# Designing a nanobody against a Desulfomicrobium HPt domain

How do you grip a helical surface where acidic and basic side chains crowd around small greasy patches? The HPt domain-containing protein from Desulfomicrobium poses this problem, since covering a polar group costs it the company of water.

Target: MMSQSQTLDVEEALRRFNGNMAMFSKLLKRFVEINSNIEEKTAQIVSSGKSEEIFIFFHSIKGGFGNLSAKNLYEKTIVLESFARSGDLESIKKELPSFYDLYDQLKIAVADLEKSNS

Starting nanobody: QVQLQESGGGLVQAGGSLRLSCVASGRTDDIQIRVWFRQAPGKERKFVAAIGEESAHYAESVKGRFTISRDNAKNTVHLQMNSLKPEDTAVYYCHSDRRSTNKDYWGKGTQVTVSS

Folding the sequences together gives this model.
């Protein structure tokens, strides 16, 4: 079941930010700006074949998704991180298209949230 | 804080089955996903299976033979292992992450030994 709350659970995030929509929106915008080229960054680090560097990359963005309540991306990055921990580069490559699709969905959700708040 | 406790390991003949359990205790409200890893002697810890809120994920080597499932009422995750092979011999570890802090938690492991 695909759910918009799994892309970005705004209600959960707002409970963590004590209802501060402005702070949450600012963090979301910053996250997307920093990761504007996530597909290129991901492709580059995975192509390096260096499992430790790949692990560090996914571990870092996993934390961001978790903090922002982007729950399906958080789950996906745990799986990618786990494959990196195992040195399983082929499984990582197989999962990348769905990871990119989930991130595109997040970008849309962030843009929609910005419209609602402006 | 969360504690993870594995159980259900043992000695089994090739072709046999085992069912592992991982019970989580403590604060579990933002423990979204539970992961099984395994570690064979002299090898690195390898991903086996994971279960989140909406889906399950498997390593290619266990796909079709292992099934991960969740009992939310008991904060327990199970790994049903069928058609076991000697290469499945390992210590099996339960793992989780806390979404809000990015801290990870590991159980102490349960030994699975598959004899030929």
């Amino acid at each position: 079941m695909m759910s918009q709350s799994q892309t970005l659970d705004v209600e959960e995030a707002l409970r963590r930010f004590n209802g501060n929509m402005a702070m949450f929106s600012k963090l979301l915008k910053r996250f997307v700006e920093i990761n504007s080229n996530i597909e290129e960054k991901t492709a580059q680090i995975v192509s390096s074949g260096k499992s430790e560097e790949i692990f560090i990359f996914f571990h870092s963005i996993k934390g961001g998704f978790g903090n922002l309540s982007a729950k399906n991306l958080y789950e996906k990055t745990i799986v990618l991180e786990s494959f990196a921990r195992s040195g399983d580069l082929e499984s990582i490559k197989k999962e990348l298209p769905s990871f990119y699709d989930l991130y595109d969905q997040l970008k849309i959700a962030v843009a929609d949230l910005e419209k609602s708040n402006s | 804080q969360v504690q993870l406790q594995e159980s259900g390991g043992g000695l089994v003949q090739a072709g046999g089955s085992l069912r592992l359990s991982c019970v989580a205790s403590g604060r579990t409200d933002d423990i979204q996903i539970r992961v099984w890893f395994r570690q064979a002697p002299g090898k690195e810890r390898k991903f086996v299976a994971a279960i989140g809120e909406e889906s399950a994920h498997y390593a290619e080597s266990v796909k079709g033979r292992f099934t991960i499932s969740r009992d939310n009422a008991k904060n327990t995750v199970h790994l049903q292992m069928n058609s076991l092979k000697p290469e499945d011999t390992a210590v099996y570890y339960c793992h989780s992450d806390r979404r809000s802090t990015n801290k990870d938690y590991w159980g102490k492991g349960t030994q699975v030994t598959v004899s030929s």

All structures and binding effects here, however plausible, are only computed predictions. Numbering runs sequentially along each chain. Each step makes swaps in the nanobody and compares the result with the reference, the best design so far.

## Step 1: Y to D at position 58, D to Y at position 97

Q: Framework-adjacent Y58 grazes target F83, and D97 in CDR3 salt-bridges target K62. Should I expect these swaps to change binding?

A: Yes, much for the worse, the prediction says. No reliable pose emerges, and losing the charge opposite K62 may contribute.

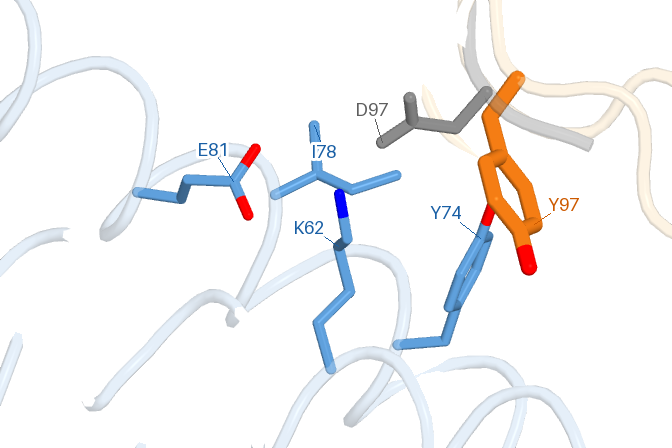
D to Y at position 97, overlaid on the earlier pose near K62 and I78, with the old side chain gray, the new orange and target residues blue. Each close-up shows one of several predicted models, with close polar atoms joined by dashes; the text goes by what most predictions agree on, which may be fewer bonds.

## Step 2: R to W at position 99, S to Q at position 100

Q: In CDR3, R99 salt-bridges target E12, while S100 brushes target R16 and N67. Is this variant predicted to improve on the reference?

A: No, it is a large step backward. Q100 hydrogen-bonds to R16, but W99 loses E12, which probably needs a polar partner.

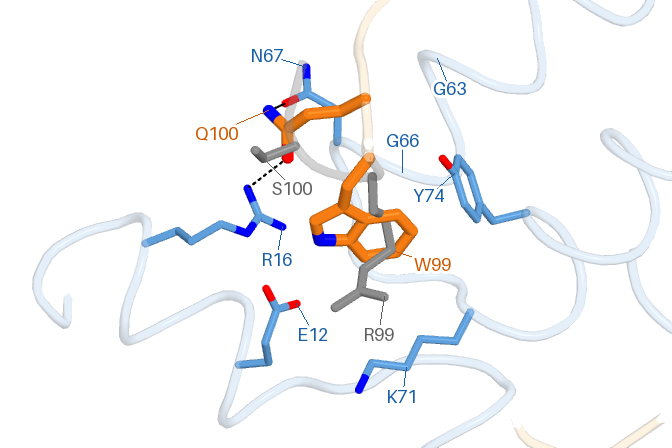
The swaps at positions 99 and 100, near target E12, R16 and N67.

## Step 3: E to Y at position 53, R to H at position 99

Q: E53 in CDR2 bonds to target Q6 and K71, and R99 to target E12. Do these swaps improve predicted binding?

A: No, they are roughly neutral. Y53 lies against target K71 and E75, and H99 hydrogen-bonds to E12, perhaps standing in for the salt bridge.

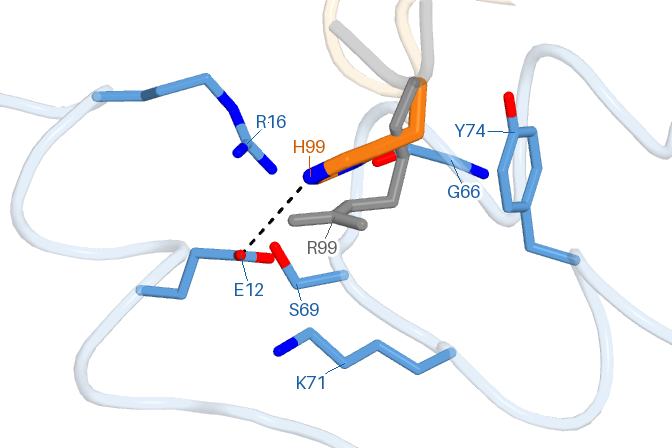
R to H at position 99, near target E12, G66 and Y74.

## Step 4: Q to Y at position 32, R to N at position 99

Q: Q32 in CDR1 hydrogen-bonds to the target's K71 backbone, and R99 reaches target E12. What happens to predicted affinity?

A: It falls sharply, with no credible pose. N99 may be too short for E12, or Y32 too bulky.

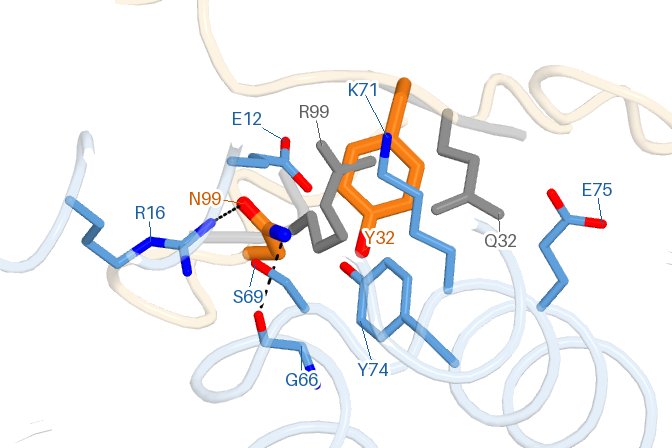
The swaps at positions 32 and 99, near target E12, K71 and Y74.

## Step 5: Q to S at position 32, E to R at position 54

Q: Q32 touches target K71 and Y74, and E54 in CDR2 rests on target Q6. Should I expect binding to stay intact?

A: No, it is predicted to weaken. S32 makes no lasting contact and R54 still meets only Q6, so nothing seems to repay the loss.

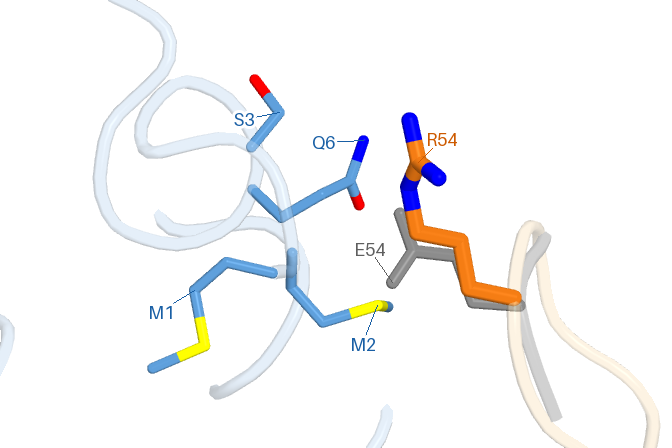
E to R at position 54, near target M2 and Q6.

## Step 6: Q to T at position 32, S to L at position 55

Q: Q32 holds the target's K71 backbone, and S55 in CDR2 hydrogen-bonds to target E75. Would this variant be predicted to beat the reference?

A: No, they are roughly equal. T32 only skims target Y74 and L55 finds no steady partner, so both hydrogen bonds appear dispensable.

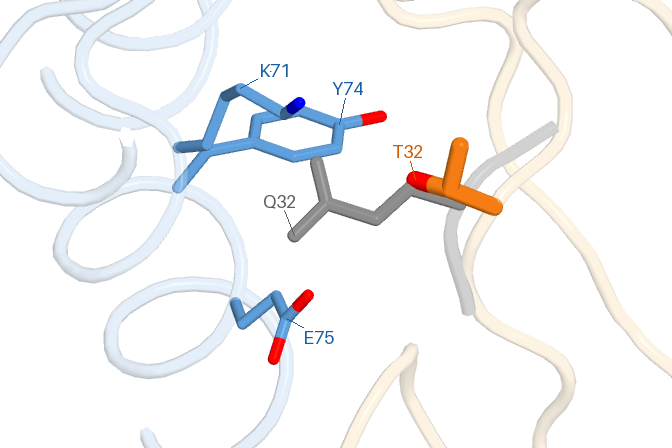
Q to T at position 32, near target K71, Y74 and E75.

## Step 7: I to F at position 33, S to N at position 55

Q: I33 in CDR1 nestles against target E75 and I78, and S55 bonds to E75. Does this pair improve predicted binding?

A: No, it makes it far worse. F33 keeps both neighbors, but N55 barely reaches E75 and binder Q32 loses its contacts. The larger ring may crowd the loop.

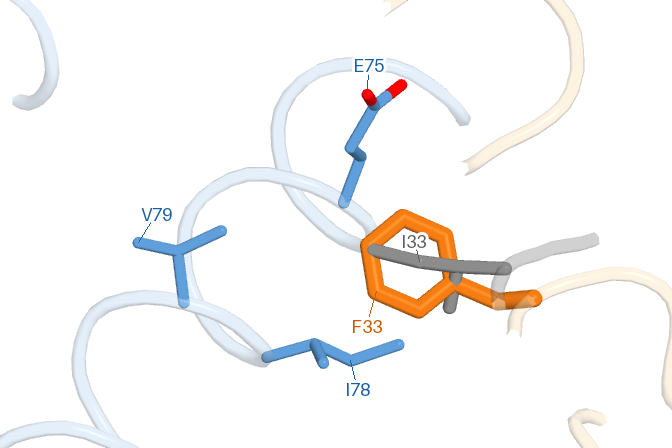
I to F at position 33, near target E75 and I78.

## Step 8: G to R at position 52, D to K at position 104

Q: G52 in CDR2 just reaches target E75, and D104 in CDR3 grazes target R85. What do these swaps do to predicted affinity?

A: They lower it greatly, leaving no dependable pose. R52 may lack room, and K104 could repel R85.

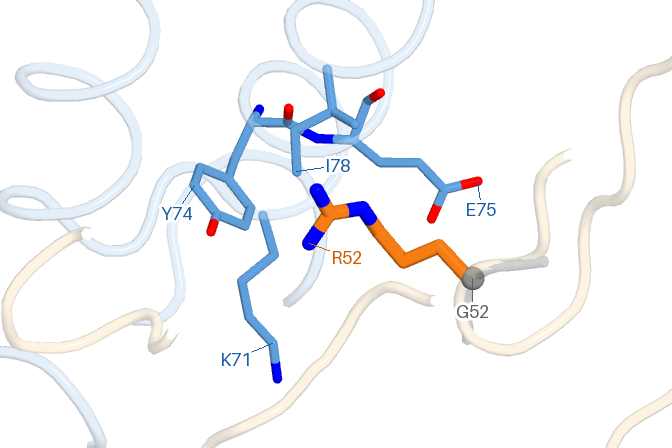
G to R at position 52, overlaid on the earlier pose near target E75 and I78.

## Step 9: G to L at position 52, E to N at position 54

Q: G52 borders target E75, and E54 touches target Q6. Should I expect a change in binding?

A: Yes, a large predicted loss, again without a reliable pose. Position 52 may need glycine's small size or flexibility.

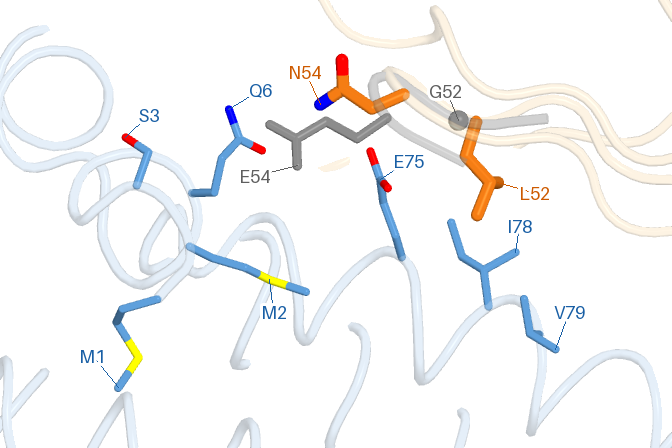
The swaps at positions 52 and 54, near target Q6 and E75.

## Step 10: E to I at position 54, S to L at position 55

Q: E54 leans on target Q6, and S55 bonds to target E75. Is an improvement on the reference predicted?

A: Yes, and this variant becomes the reference. I54 spreads across target Q6, K71, N72 and E75, L55 covers E75 and V79, and both backbones hydrogen-bond to E75.

Greasy side chains probably suit V79 and the carbon stems of these polar residues. L55 lacked such contacts in step 6, so it may depend on I54.

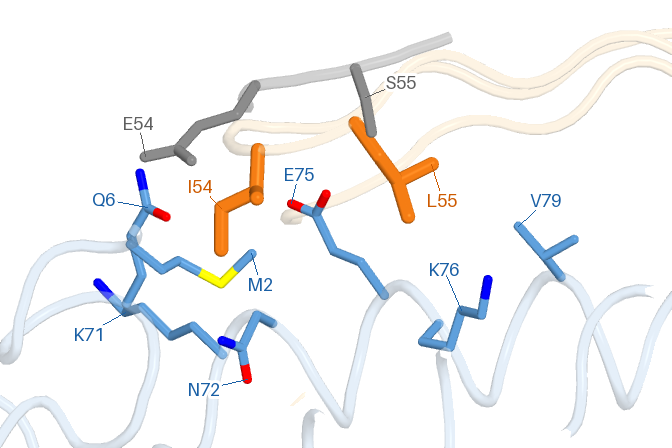
The swaps at positions 54 and 55, near target K71, N72, E75 and V79.

## Step 11: I to W at position 54, N to M at position 102

Q: I54 covers the patch around target N72, and N102 in CDR3 hydrogen-bonds to target H59 and K62. Do these swaps improve predicted binding?

A: No, they worsen it, and the pose shifts. W54 trades target Q6 and N72 for Y74, while M102 lies on target I56 and H59. The added bulk may unseat the nanobody.

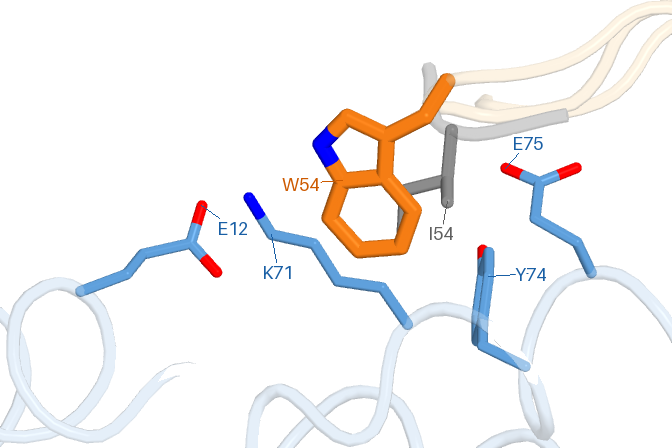
I to W at position 54, with the old binder overlaid on the new pose near target K71, Y74 and E75.

## Step 12: S to F at position 100, N to D at position 102

Q: S100 brushes target N67, and N102 bonds to target H59 and K62. What becomes of predicted affinity?

A: It rises, and both swaps join the reference. F100 rests on target R16 and N67, while D102 barely meets H59 and binder D104 loses salt bridges to target K62 and R85. An aromatic face against arginine could explain the gain, though neither swap is tested alone.

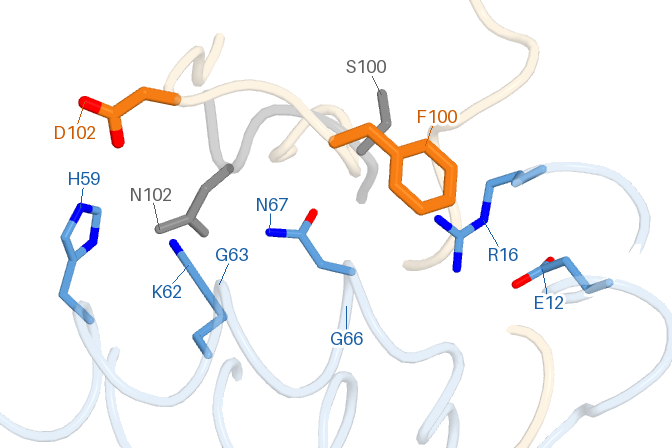
The swaps at positions 100 and 102, near target R16, H59 and N67.

## Step 13: D to E at position 29, D to E at position 104

Q: D29 in CDR1 has no steady partner, and D104 grazes target R85. Should I expect binding to change?

A: No, it is predicted to hold, and the reference stays. E29 remains unengaged. E104 salt-bridges R85, perhaps too near water to count for much.

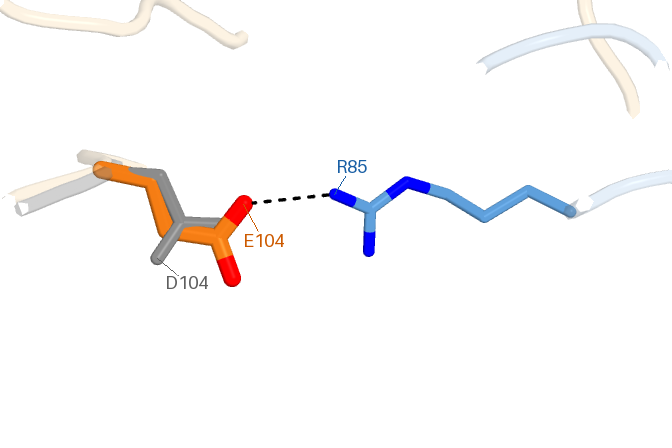
D to E at position 104, near target R85.

## Step 14: I to L at position 33, V to I at position 35

Q: In CDR1, I33 contacts target E75 and I78, and V35 skims target I78 and S82. Is this variant predicted to outdo the reference?

A: No, it falls far behind, with no credible pose. Such mild swaps suggest that exact shape matters near I78.

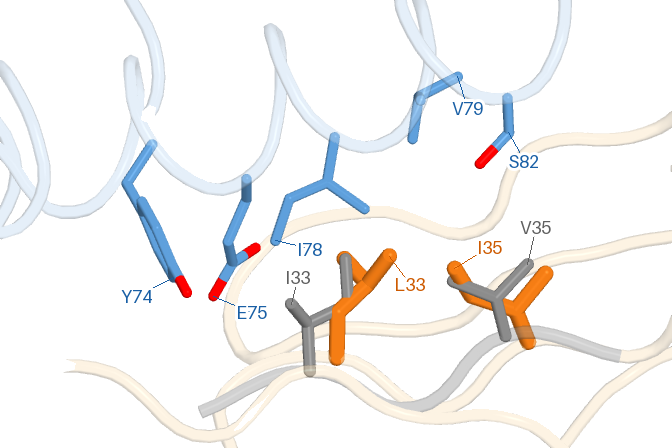
The swaps at positions 33 and 35, near target E75, I78 and S82.

## Step 15: D to N at position 30, Q to T at position 32

Q: D30 in CDR1 has no lasting contact, while Q32 now bonds to target K71 and E75. Does predicted binding improve?

A: No, it is about level, so the reference stands. N30 stays free and T32 only brushes target Y74 and E75, again suggesting that glutamine's bonds are optional.

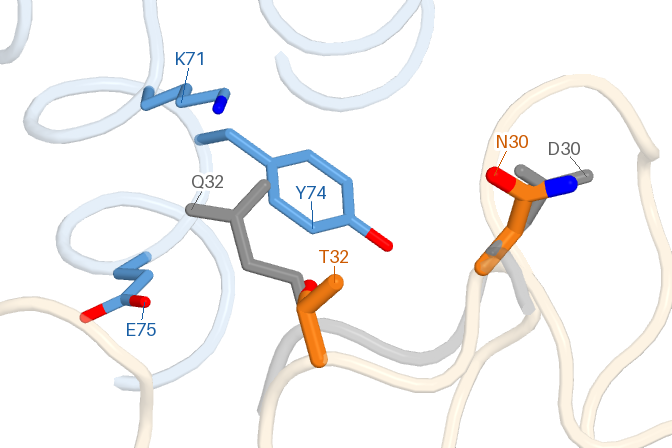
The swaps at positions 30 and 32, near target K71, Y74 and E75.

## Step 16: G to T at position 52, E to D at position 53

Q: G52 sits by target E75, and E53 salt-bridges target K71. What do these swaps do to predicted affinity?

A: They lower it steeply, and no reliable pose remains. Since Y53 was tolerated, replacing glycine is the likelier cause.

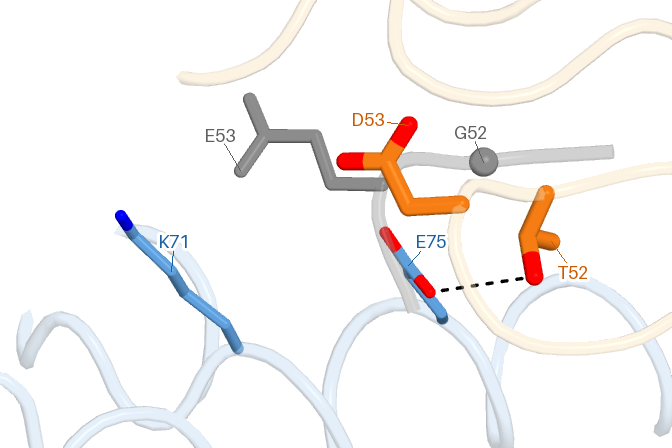
The swaps at positions 52 and 53, near target K71 and E75.

## Step 17: I to R at position 54, D to E at position 102

Q: I54 contacts target Q6, K71, N72 and E75, and D102 grazes target H59. Should I expect binding to stay intact?

A: No, it is predicted to be far weaker. R54 only brushes target M1 and M2, and E102 has no steady partner. Vacating the isoleucine's patch probably hurts most.

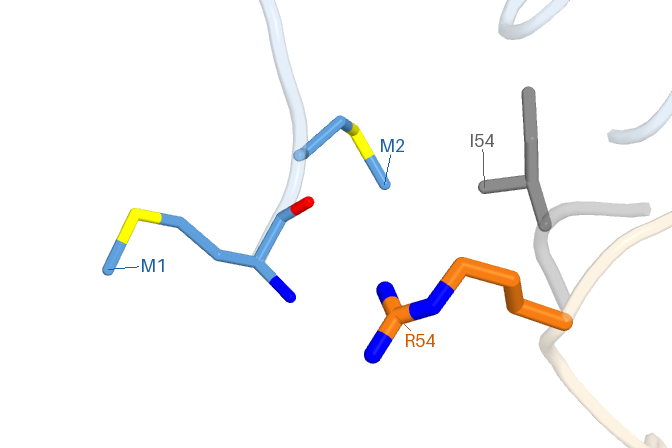
I to R at position 54, with the old binder overlaid on the new pose near target M1 and M2.

## What this target wants

The best design comes from step 12, carries I54, L55, F100 and D102, and is predicted to bind far better than the start.

Final nanobody: QVQLQESGGGLVQAGGSLRLSCVASGRTDDIQIRVWFRQAPGKERKFVAAIGEILAHYAESVKGRFTISRDNAKNTVHLQMNSLKPEDTAVYYCHSDRRFTDKDYWGKGTQVTVSS

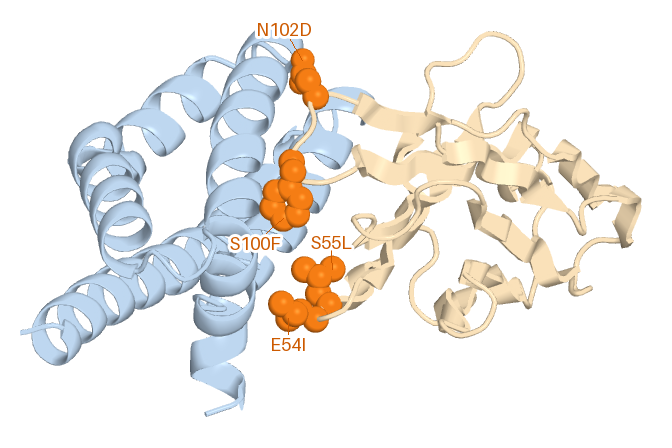
The final complex, with the target pale blue, the binder pale orange and the changed side chains as orange spheres.

The predictions favor medium-sized greasy side chains at binder positions 54 and 55, flanking target E75, and an aromatic ring at 100 against target R16. They favor keeping G52, I33 and V35, an acid at 97 for target K62, and a hydrogen-bond donor at 99 that reaches target E12. Framework F37, F47 and W106, never varied, cover target S82, F83 and R85.

Variants with side chains at 52, altered shapes at 33, or R or W at 54 all fare worse in prediction. Because swaps always come in pairs, each single-position preference remains an inference.